The binder, a nanobody, covered a patch of helices and adjoining loops on an HPr family phosphocarrier protein from Bacillota. On this surface, hydrophobic side chains lay among positively charged ones.

Target sequence: MVSFDYKIKDSMGLHARPVGIMVKASAPYKHTKVTVTHNGASADGKRMFAILGLQVNQGETISVSVEGENEQELADAIRGIFQSENL

Starting nanobody: QVQLVESGGGLVQAGGSLTLSCVASGRGPGFDFMGWFRQAPGKEREFVAAISTFLGETNYADSVKGRFTISRDDAKNTVYLQMNSLKPEETAVYYCAAGSFFGPFYPGPRNSYWGQGTQVTVSS

Co-folded model of the target and the binder:
């Protein structure tokens, strides 16, 4: 299992665009579980609506955990997406 | 600015079917979802269904799962709600909504667009 924390910089918070790109990037990893956690609430990282339902705002921190085949590769990809989207 | 126009509402008997349409038009910020909400007399507006414009991922209120289907025609910038096995308690004004902030479950005054609504009446 690989995990990282990420502090949201985007004024729109954890919003649909970067979440959608993350979900699309995660879909090919059929044997890898992705979980997004905020304040003890968790969402399936392959379900856009679940992640958005966490309602994470600017300045708040999420935890992303990735477990399974190619977990490091996918974790790095997700972090990269957040950075390139200026999330 | 984005305008949303609903159509397809009407009177239908219980157990019947109805298809709602919502056409998005105009200029404005992009939106990441389109969906349907409904409001019965004396009740708060409640979520029915949504579709992501990016991935086509769908989500439904528990009360309509298995009976309603949301779909999108990107070429026509139109979202459809197929409603099957309708029940009298589903009588309401159905609103199309679109937004890019707070996601499809929390359309607020900011970054959300709403249609004028279309009446659906289900008789017993």
């Amino acid at each position: 299992m690989v995990s990282f924390d990420y502090k949201i910089k985007d004024s729109m918070g954890l919003h649909a665009r970067p979440v959608g790109i993350m979900v699309k990037a995660s879909a090919p990893y059929k044997h890898t579980k992705v979980t997004v956690t905020h304040n003890g609430a968790s969402a399936d990282g392959k379900r856009m609506f679940a992640i958005l339902g966490l309602q994470v705002n600017q300045g708040e921190t999420i935890s992303v955990s990735v477990e399974g085949e190619n977990e490091q590769e996918l974790a790095d990809a997700i972090r990269g997406i957040f950075q390139s989207e200026n999330l | 600015q984005v305008q949303l126009v609903e159509s397809g509402g009407g009177l239908v008997q219980a157990g019947g079917s109805l298809t709602l349409s919502c056409v998005a038009s105009g200029r404005g910020p992009g939106f990441d979802f389109m969906g349907w909400f409904r409001q019965a007399p004396g009740k708060e507006r409640e979520f029915v269904a949504a579709i992501s414009t990016f991935l086509g991922e769908t989500n439904y209120a528990d009360s309509v799962k298995g009976r309603f289907t949301i779909s999108r025609d990107d070429a026509k910038n139109t979202v459809y709600l197929q409603m099957n096995s309708l029940k009298p308690e589903e009588t309401a004004v159905y609103y199309c909504a679109a937004g890019s902030f707070f996601g499809p479950f929390y359309p607020g005054p900011r970054n959300s667009y709403w249609g004028q609504g279309t009446q659906v009446t289900v008789s017993s």

All structures and outcomes here were computed from models, so statements about binding are predictions rather than measurements. Numbering runs sequentially along each chain, without an antibody scheme.

At the start, the binder's CDR2 loop made most of the contacts. Its Phe54 and Leu55 lay along the target helix carrying Gly20 and Lys24, while its Ala50, Ser52, Glu57 and Asn59 gathered around target Met48 and Phe49. Each mutant was built on the best design so far, the current lead, and compared with it.

## Mutant 1

L55V/F101W came out about level in the prediction, so the starting design remained the current lead. In CDR2, Leu55 had reached target Val23, Lys24 and Met48, whereas the shorter valine met only Gly20. In CDR3, Trp101 gained a contact with target Gln55, which may have offset that loss.

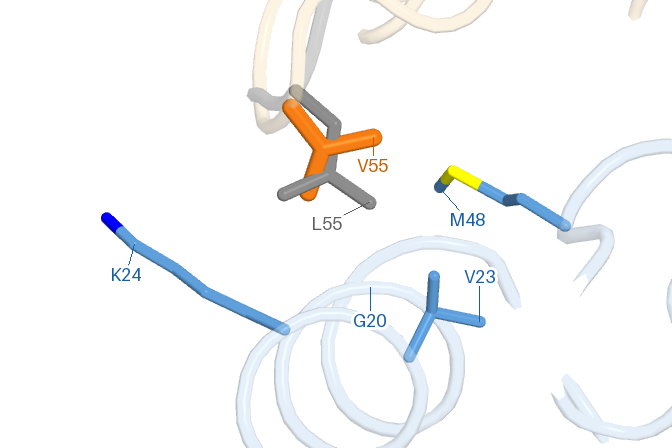
L55V beside target Gly20, Val23, Lys24 and Met48, with the old side chain gray, the new one orange and target residues blue. In every panel, a dashed line is a polar contact in that particular model; a bond that most other predictions lack is treated as absent in the text.

## Mutant 2

D32Q/L55D/Y106F came out far behind in the prediction. The original residues had touched target Ala16, the Val23/Lys24/Met48 patch and Gln55, respectively, but the mutant could not be placed reliably. Burying aspartate against valine and methionine is a plausible cost, though its effect was not isolated.

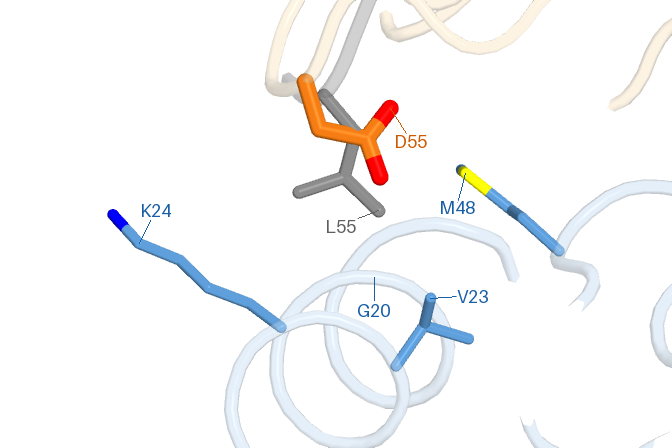
L55D, laid onto the earlier design's pose, near target Gly20, Val23, Lys24 and Met48.

## Mutant 3

The prediction put D32V/N59M behind the current lead. Binder Asp32, in CDR1, had rested on target Ala16, and binder Asn59 on target Phe49. Both polar residues became hydrophobic, and no dependable pose emerged to show which change mattered.

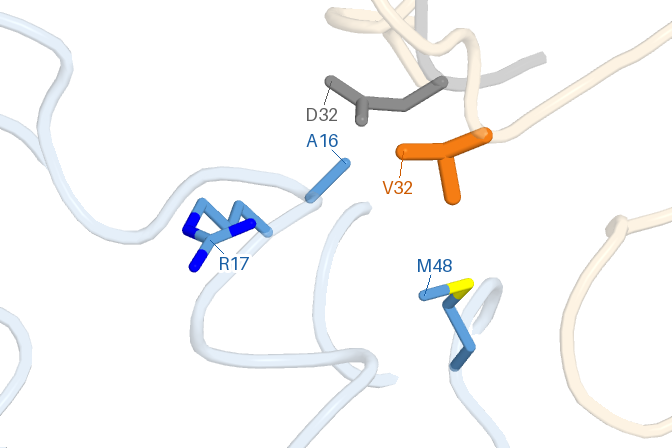
D32V with target Ala16, Arg17 and Met48.

## Mutant 4

F54M/Y106L came out far ahead in the prediction and became the current lead. Binder Met54 kept the phenylalanine's contacts with target Gly20 and Ile21 but not Lys24. In CDR3, Leu106 only grazed target Gln55, where tyrosine had packed. Glycine leaves a shallow spot on a helix, which flexible, unbranched methionine may fit better than a rigid ring, but the two mutations share the credit.

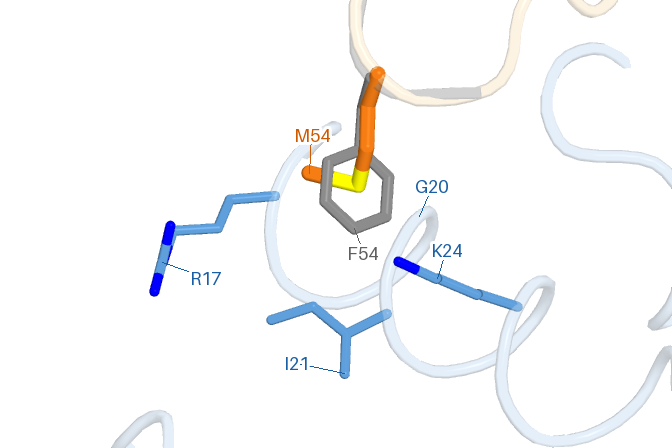
F54M with target Arg17, Gly20, Ile21 and Lys24.

## Mutant 5

With L55V/G103R, the design fell behind in the prediction. Binder Leu55 had by now spanned target Gly20, Val23, Lys24 and Met48, and valine kept only Lys24. New CDR3 contacts, from Arg103 to target Gln55 and from Phe101 to target Met12 and His15, apparently did not compensate.

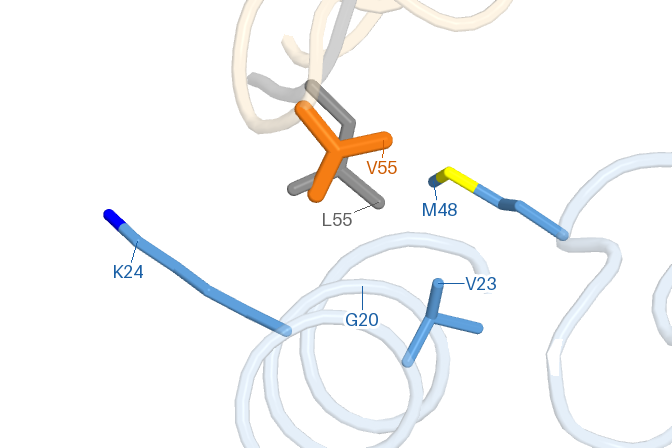
L55V with target Gly20, Val23, Lys24 and Met48.

## Mutant 6

G30S/G103R/F105S came out behind in the prediction. Binder Phe105 had packed against target Gly53 and hydrogen-bonded through its backbone to target Gln55, which serine merely brushed. Binder Arg103 gained a hydrogen bond to target Asn57, while binder Ser30 made no lasting contact. The binder's Phe33 also lost target Ala16 and Leu52, so lost packing may have outweighed the polar gains.

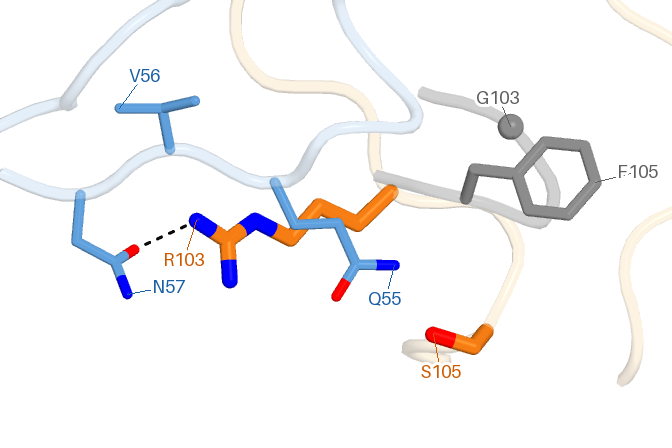
F105S and G103R near target Gln55, Val56 and Asn57, with the old binder laid onto the new pose.

## Mutant 7

F33M/M54N/P107Y trailed the current lead in the prediction. The pose shifted, and CDR1's Met33 kept target Ala16, Phe49 and Leu52 while adding Met48. Binder Asn54 lost target Gly20 and Ile21, suggesting that a short polar amide suited this nonpolar spot poorly. Binder position 107 had no stable contact before or after.

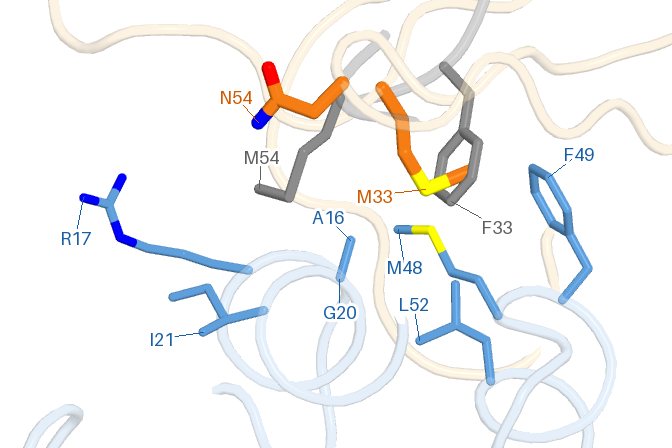
F33M and M54N with target Ala16, Gly20, Ile21, Met48, Phe49 and Leu52.

## Mutant 8

The prediction left F33V/I51F/S52Y far behind, with no trustworthy pose. Binder Phe33 had covered target Ala16, Phe49 and Leu52, while binder Ile51 had hardly reached the target. Binder Ser52 had sat against target Met48, where a bulky tyrosine may not have had room.

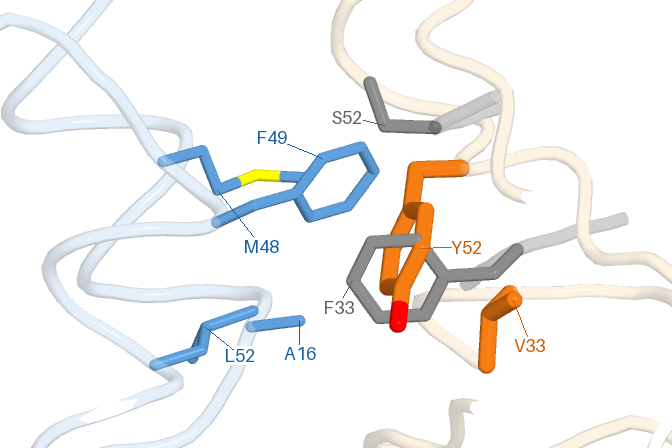
S52Y and F33V with target Ala16, Met48, Phe49 and Leu52.

## Mutant 9

M54L/L55V/F105S came out behind in the prediction. Binder Leu54 traded packing on target Gly20 and Ile21 for a backbone hydrogen bond to Lys24. Binder Val55 lost target Val23 and Met48, and binder Ser105 lost target Gly53 and Gln55. Thinner packing at all three sites probably contributed.

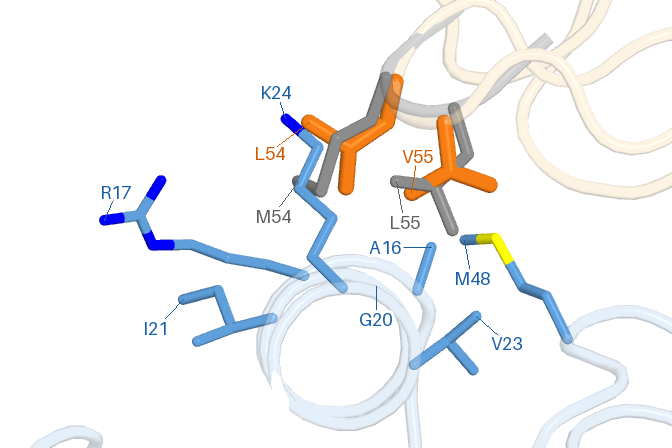
L55V and M54L with target Gly20, Ile21, Val23, Lys24 and Met48.

## Mutant 10

N59F/P107Y landed far behind in the prediction. Binder Phe59 touched target Phe49 just as asparagine had, and binder Tyr107, like proline, found no steady partner. The contacts do not explain so large a drop.

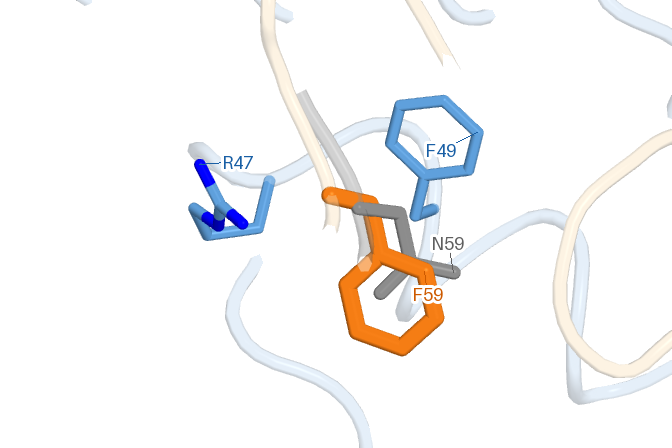
N59F with target Arg47 and Phe49.

## Mutant 11

For F33Y/L106F, the prediction came out far behind the current lead. The pose moved, and binder Tyr33 lost the phenylalanine's hold on target Ala16, Phe49 and Leu52, while binder Phe106 reached target Phe49. The added hydroxyl may have been unwelcome in that hydrophobic patch, or the new CDR3 ring may have competed for it.

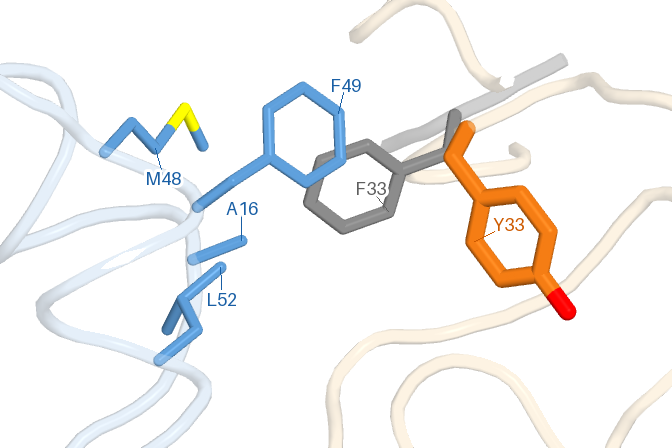
F33Y with target Ala16, Met48, Phe49 and Leu52.

## Mutant 12

M54F/T58F fell far behind in the prediction and could not be positioned with confidence. Binder Met54 had covered target Gly20 and Ile21, and the backbone of binder Thr58 had hydrogen-bonded to target Arg47. The result fits a preference for methionine, but the starting design had accommodated Phe54, so T58F may have contributed too.

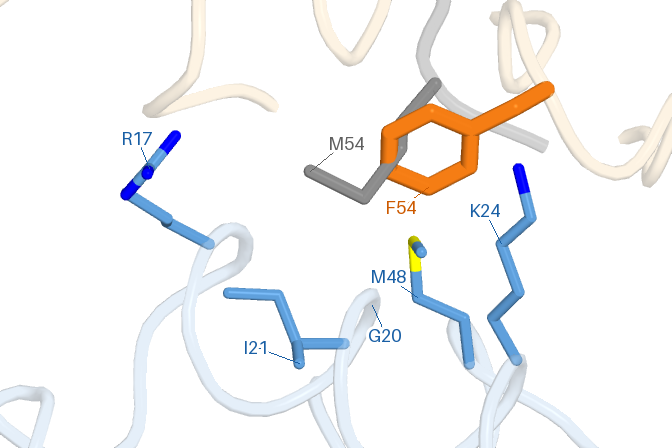
M54F with target Arg17, Gly20, Ile21, Lys24 and Met48.

## Mutant 13

S52L/E57V/F105D came out far behind in the prediction, without a reliable pose. Binder Glu57 had formed a salt bridge with target Arg47 and hydrogen bonds to the backbone of Met48 and Phe49. A valine side chain can do neither, a likely cost. The other mutations may also have disturbed packing on target Met48 and Gly53.

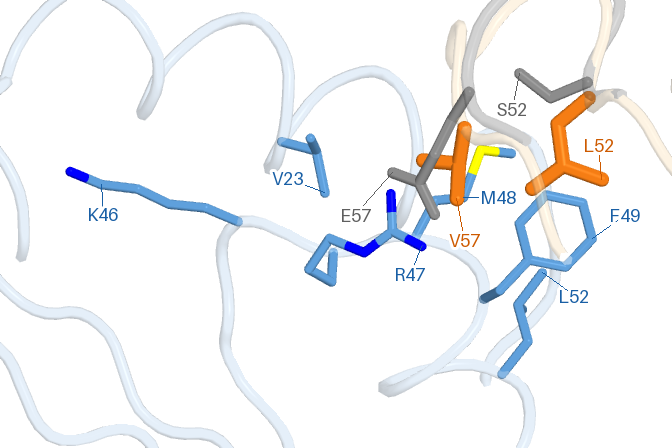
E57V and S52L, laid onto the earlier design's pose, near target Arg47, Met48 and Phe49.

## Mutant 14

The prediction placed M54E/F102Y far behind. In a shifted pose, binder Glu54 left target Gly20 and Ile21 and only skimmed Lys24, perhaps because a charge is costly to bury. Binder position 102 merely exchanged a faint contact with target Phe49 for one with target Leu52.

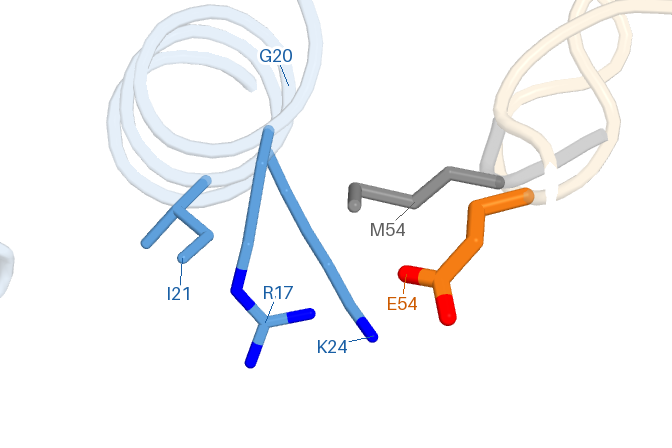
M54E with target Arg17, Gly20, Ile21 and Lys24.

## Mutant 15

F33L/L55V/F101G came out ahead in the prediction, and all three mutations were carried forward. Binder Leu33 kept target Ala16 and Phe49, binder Val55 kept target Gly20 and Lys24, and binder Gly101 lightly touched target Met12 and His15. The pose shifted, and binder Asp32 gained a salt bridge with target Arg17. The smaller side chains may together have allowed this reseating; no earlier mutant containing L55V had come out ahead.

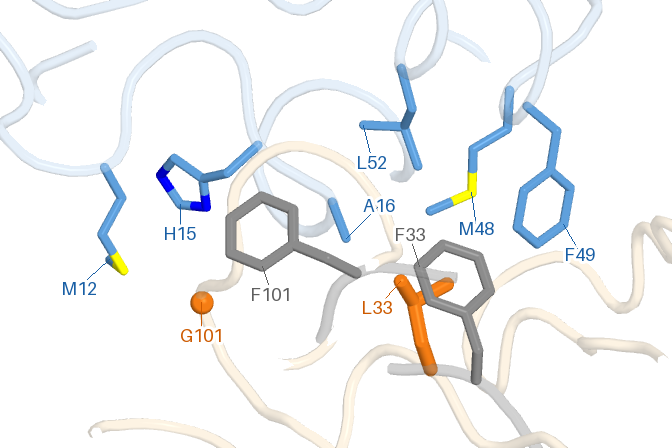
F33L and F101G with target Met12, His15, Ala16, Phe49 and Leu52.

## Mutant 16

A50H/M54L/G103A dropped far behind the current lead in the prediction. Binder His50 still met target Phe49, binder Leu54 still met target Gly20 and Ile21, and binder position 103 remained unengaged. These unchanged contacts leave the result unexplained, although histidine may have crowded a space suited to alanine.

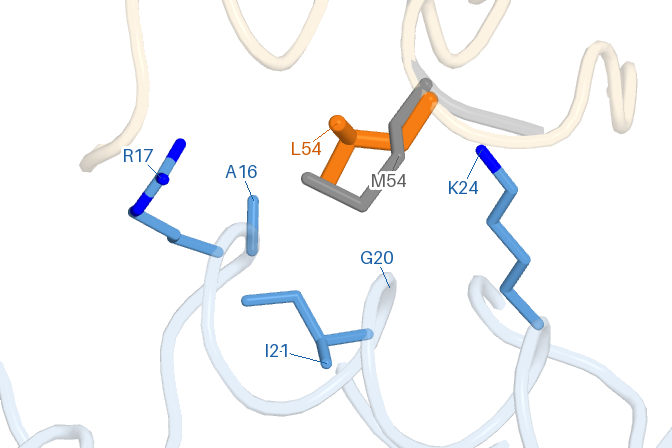
M54L with target Ala16, Arg17, Gly20, Ile21 and Lys24.

## Mutant 17

In the prediction, L33Y/T58P/F102R came out behind. Binder Arg102 made new hydrogen bonds to target Asn57 and the backbone of target Met12 and Val56. However, binder Tyr33 lost target Ala16 and, like binder Pro58, only grazed target Phe49, which binder Ala50 no longer packed against. Looser packing around that ring may have cost more than the hydrogen bonds returned.

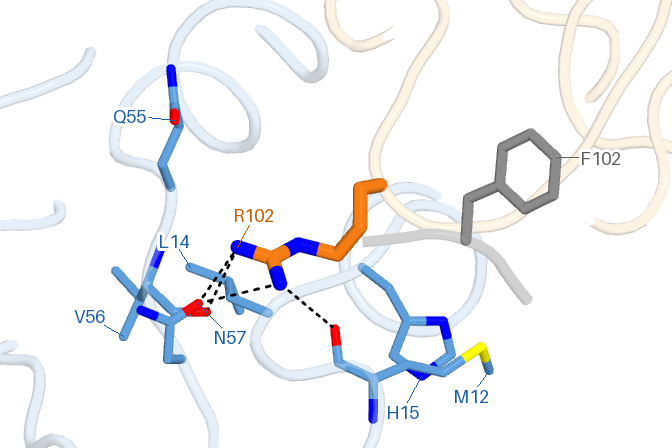
F102R with target Met12, Val56 and Asn57.

## Mutant 18

E57P/L106Y/N111S came out far behind in the prediction. Binder Pro57 still touched target Met48 and Phe49 but lost glutamate's hydrogen bonds to their backbone and its contact with Arg47. That loss seems the likeliest cause, since binder Tyr106 regained packing on target Gln55 and binder position 111 stayed marginal beside target Met12.

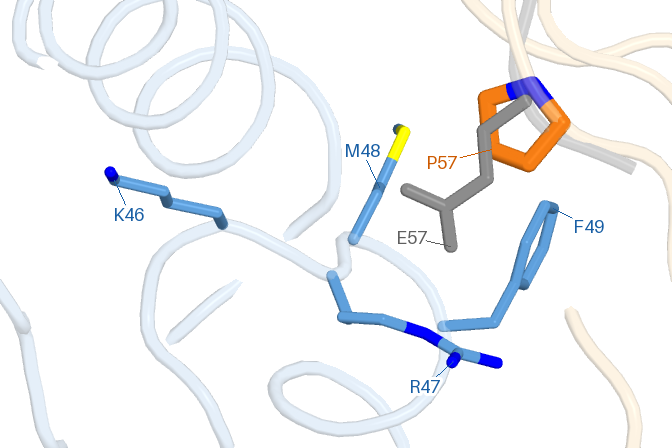
E57P with target Lys46, Arg47, Met48 and Phe49.

## Mutant 19

G30S/F31I/V55I moved ahead in the prediction and became the current lead. Where valine had touched target Gly20 and Lys24, binder Ile55 reached target Val23, Lys24 and Met48. In CDR1, Ser30 just brushed target Arg17, and position 31 still made no lasting contact. Isoleucine's extra carbon plausibly helped by restoring hydrophobic packing, though it was not tested alone.

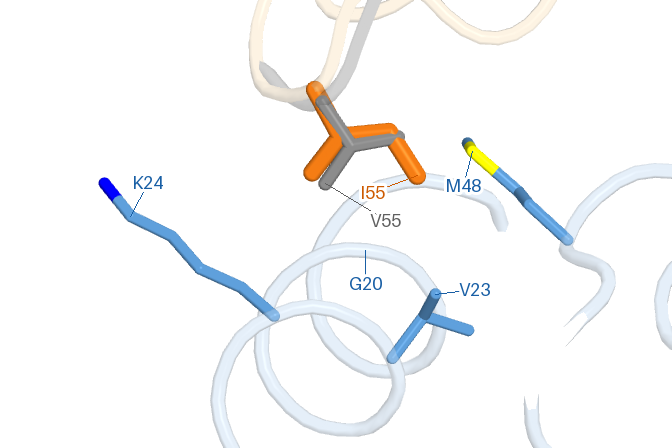
V55I with target Gly20, Val23, Lys24 and Met48.

## The resulting design

The best design overall was mutant 19, carrying G30S/F31I/F33L/F54M/L55I/F101G/Y106L relative to the start. It came out far ahead of the starting nanobody in the prediction, with a confidently modelled interface.

Final nanobody: QVQLVESGGGLVQAGGSLTLSCVASGRGPSIDLMGWFRQAPGKEREFVAAISTMIGETNYADSVKGRFTISRDDAKNTVYLQMNSLKPEETAVYYCAAGSGFGPFLPGPRNSYWGQGTQVTVSS

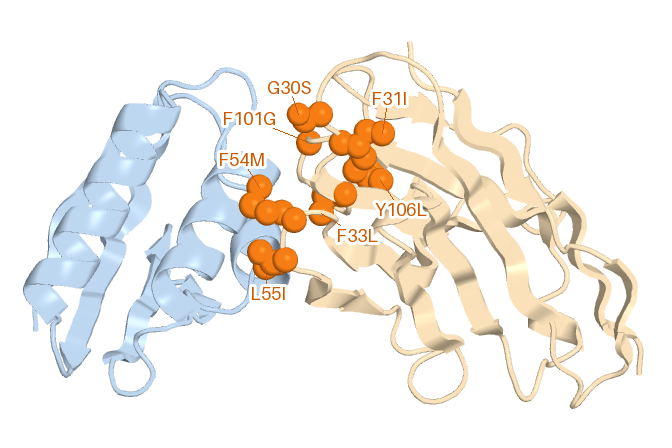
The final complex, with the target pale blue, the binder pale orange and side chains that differ from the start as orange spheres.

Because every mutant combined mutations, preferences at single positions are inferences. The predictions favored an interface carried by the binder's CDR2: methionine at 54 over target Gly20 and Ile21, an aliphatic residue such as isoleucine at 55 against target Val23, Lys24 and Met48, and glutamate at 57 hydrogen-bonding to the backbone of target Met48 and Phe49. Those hydrogen bonds persisted in the final model, whereas the salt bridge to target Arg47 did not. Nearby, they favored keeping the binder's compact Ala50, Ser52 and Asn59.

In CDR1, the predictions favored leucine at 33 against target Ala16, Met48 and Phe49, and aspartate at 32 paired with target Arg17. CDR3 needed little side-chain contact, contributing a backbone hydrogen bond from its Ser100 to target Ala16.

The changes to avoid, on these predictions, were polar or charged residues at binder positions 54 and 55, tyrosine at 33, bulky residues at 50, 52 or 59, removal of Glu57, and extra CDR3 contacts gained at the expense of the central hydrophobic packing.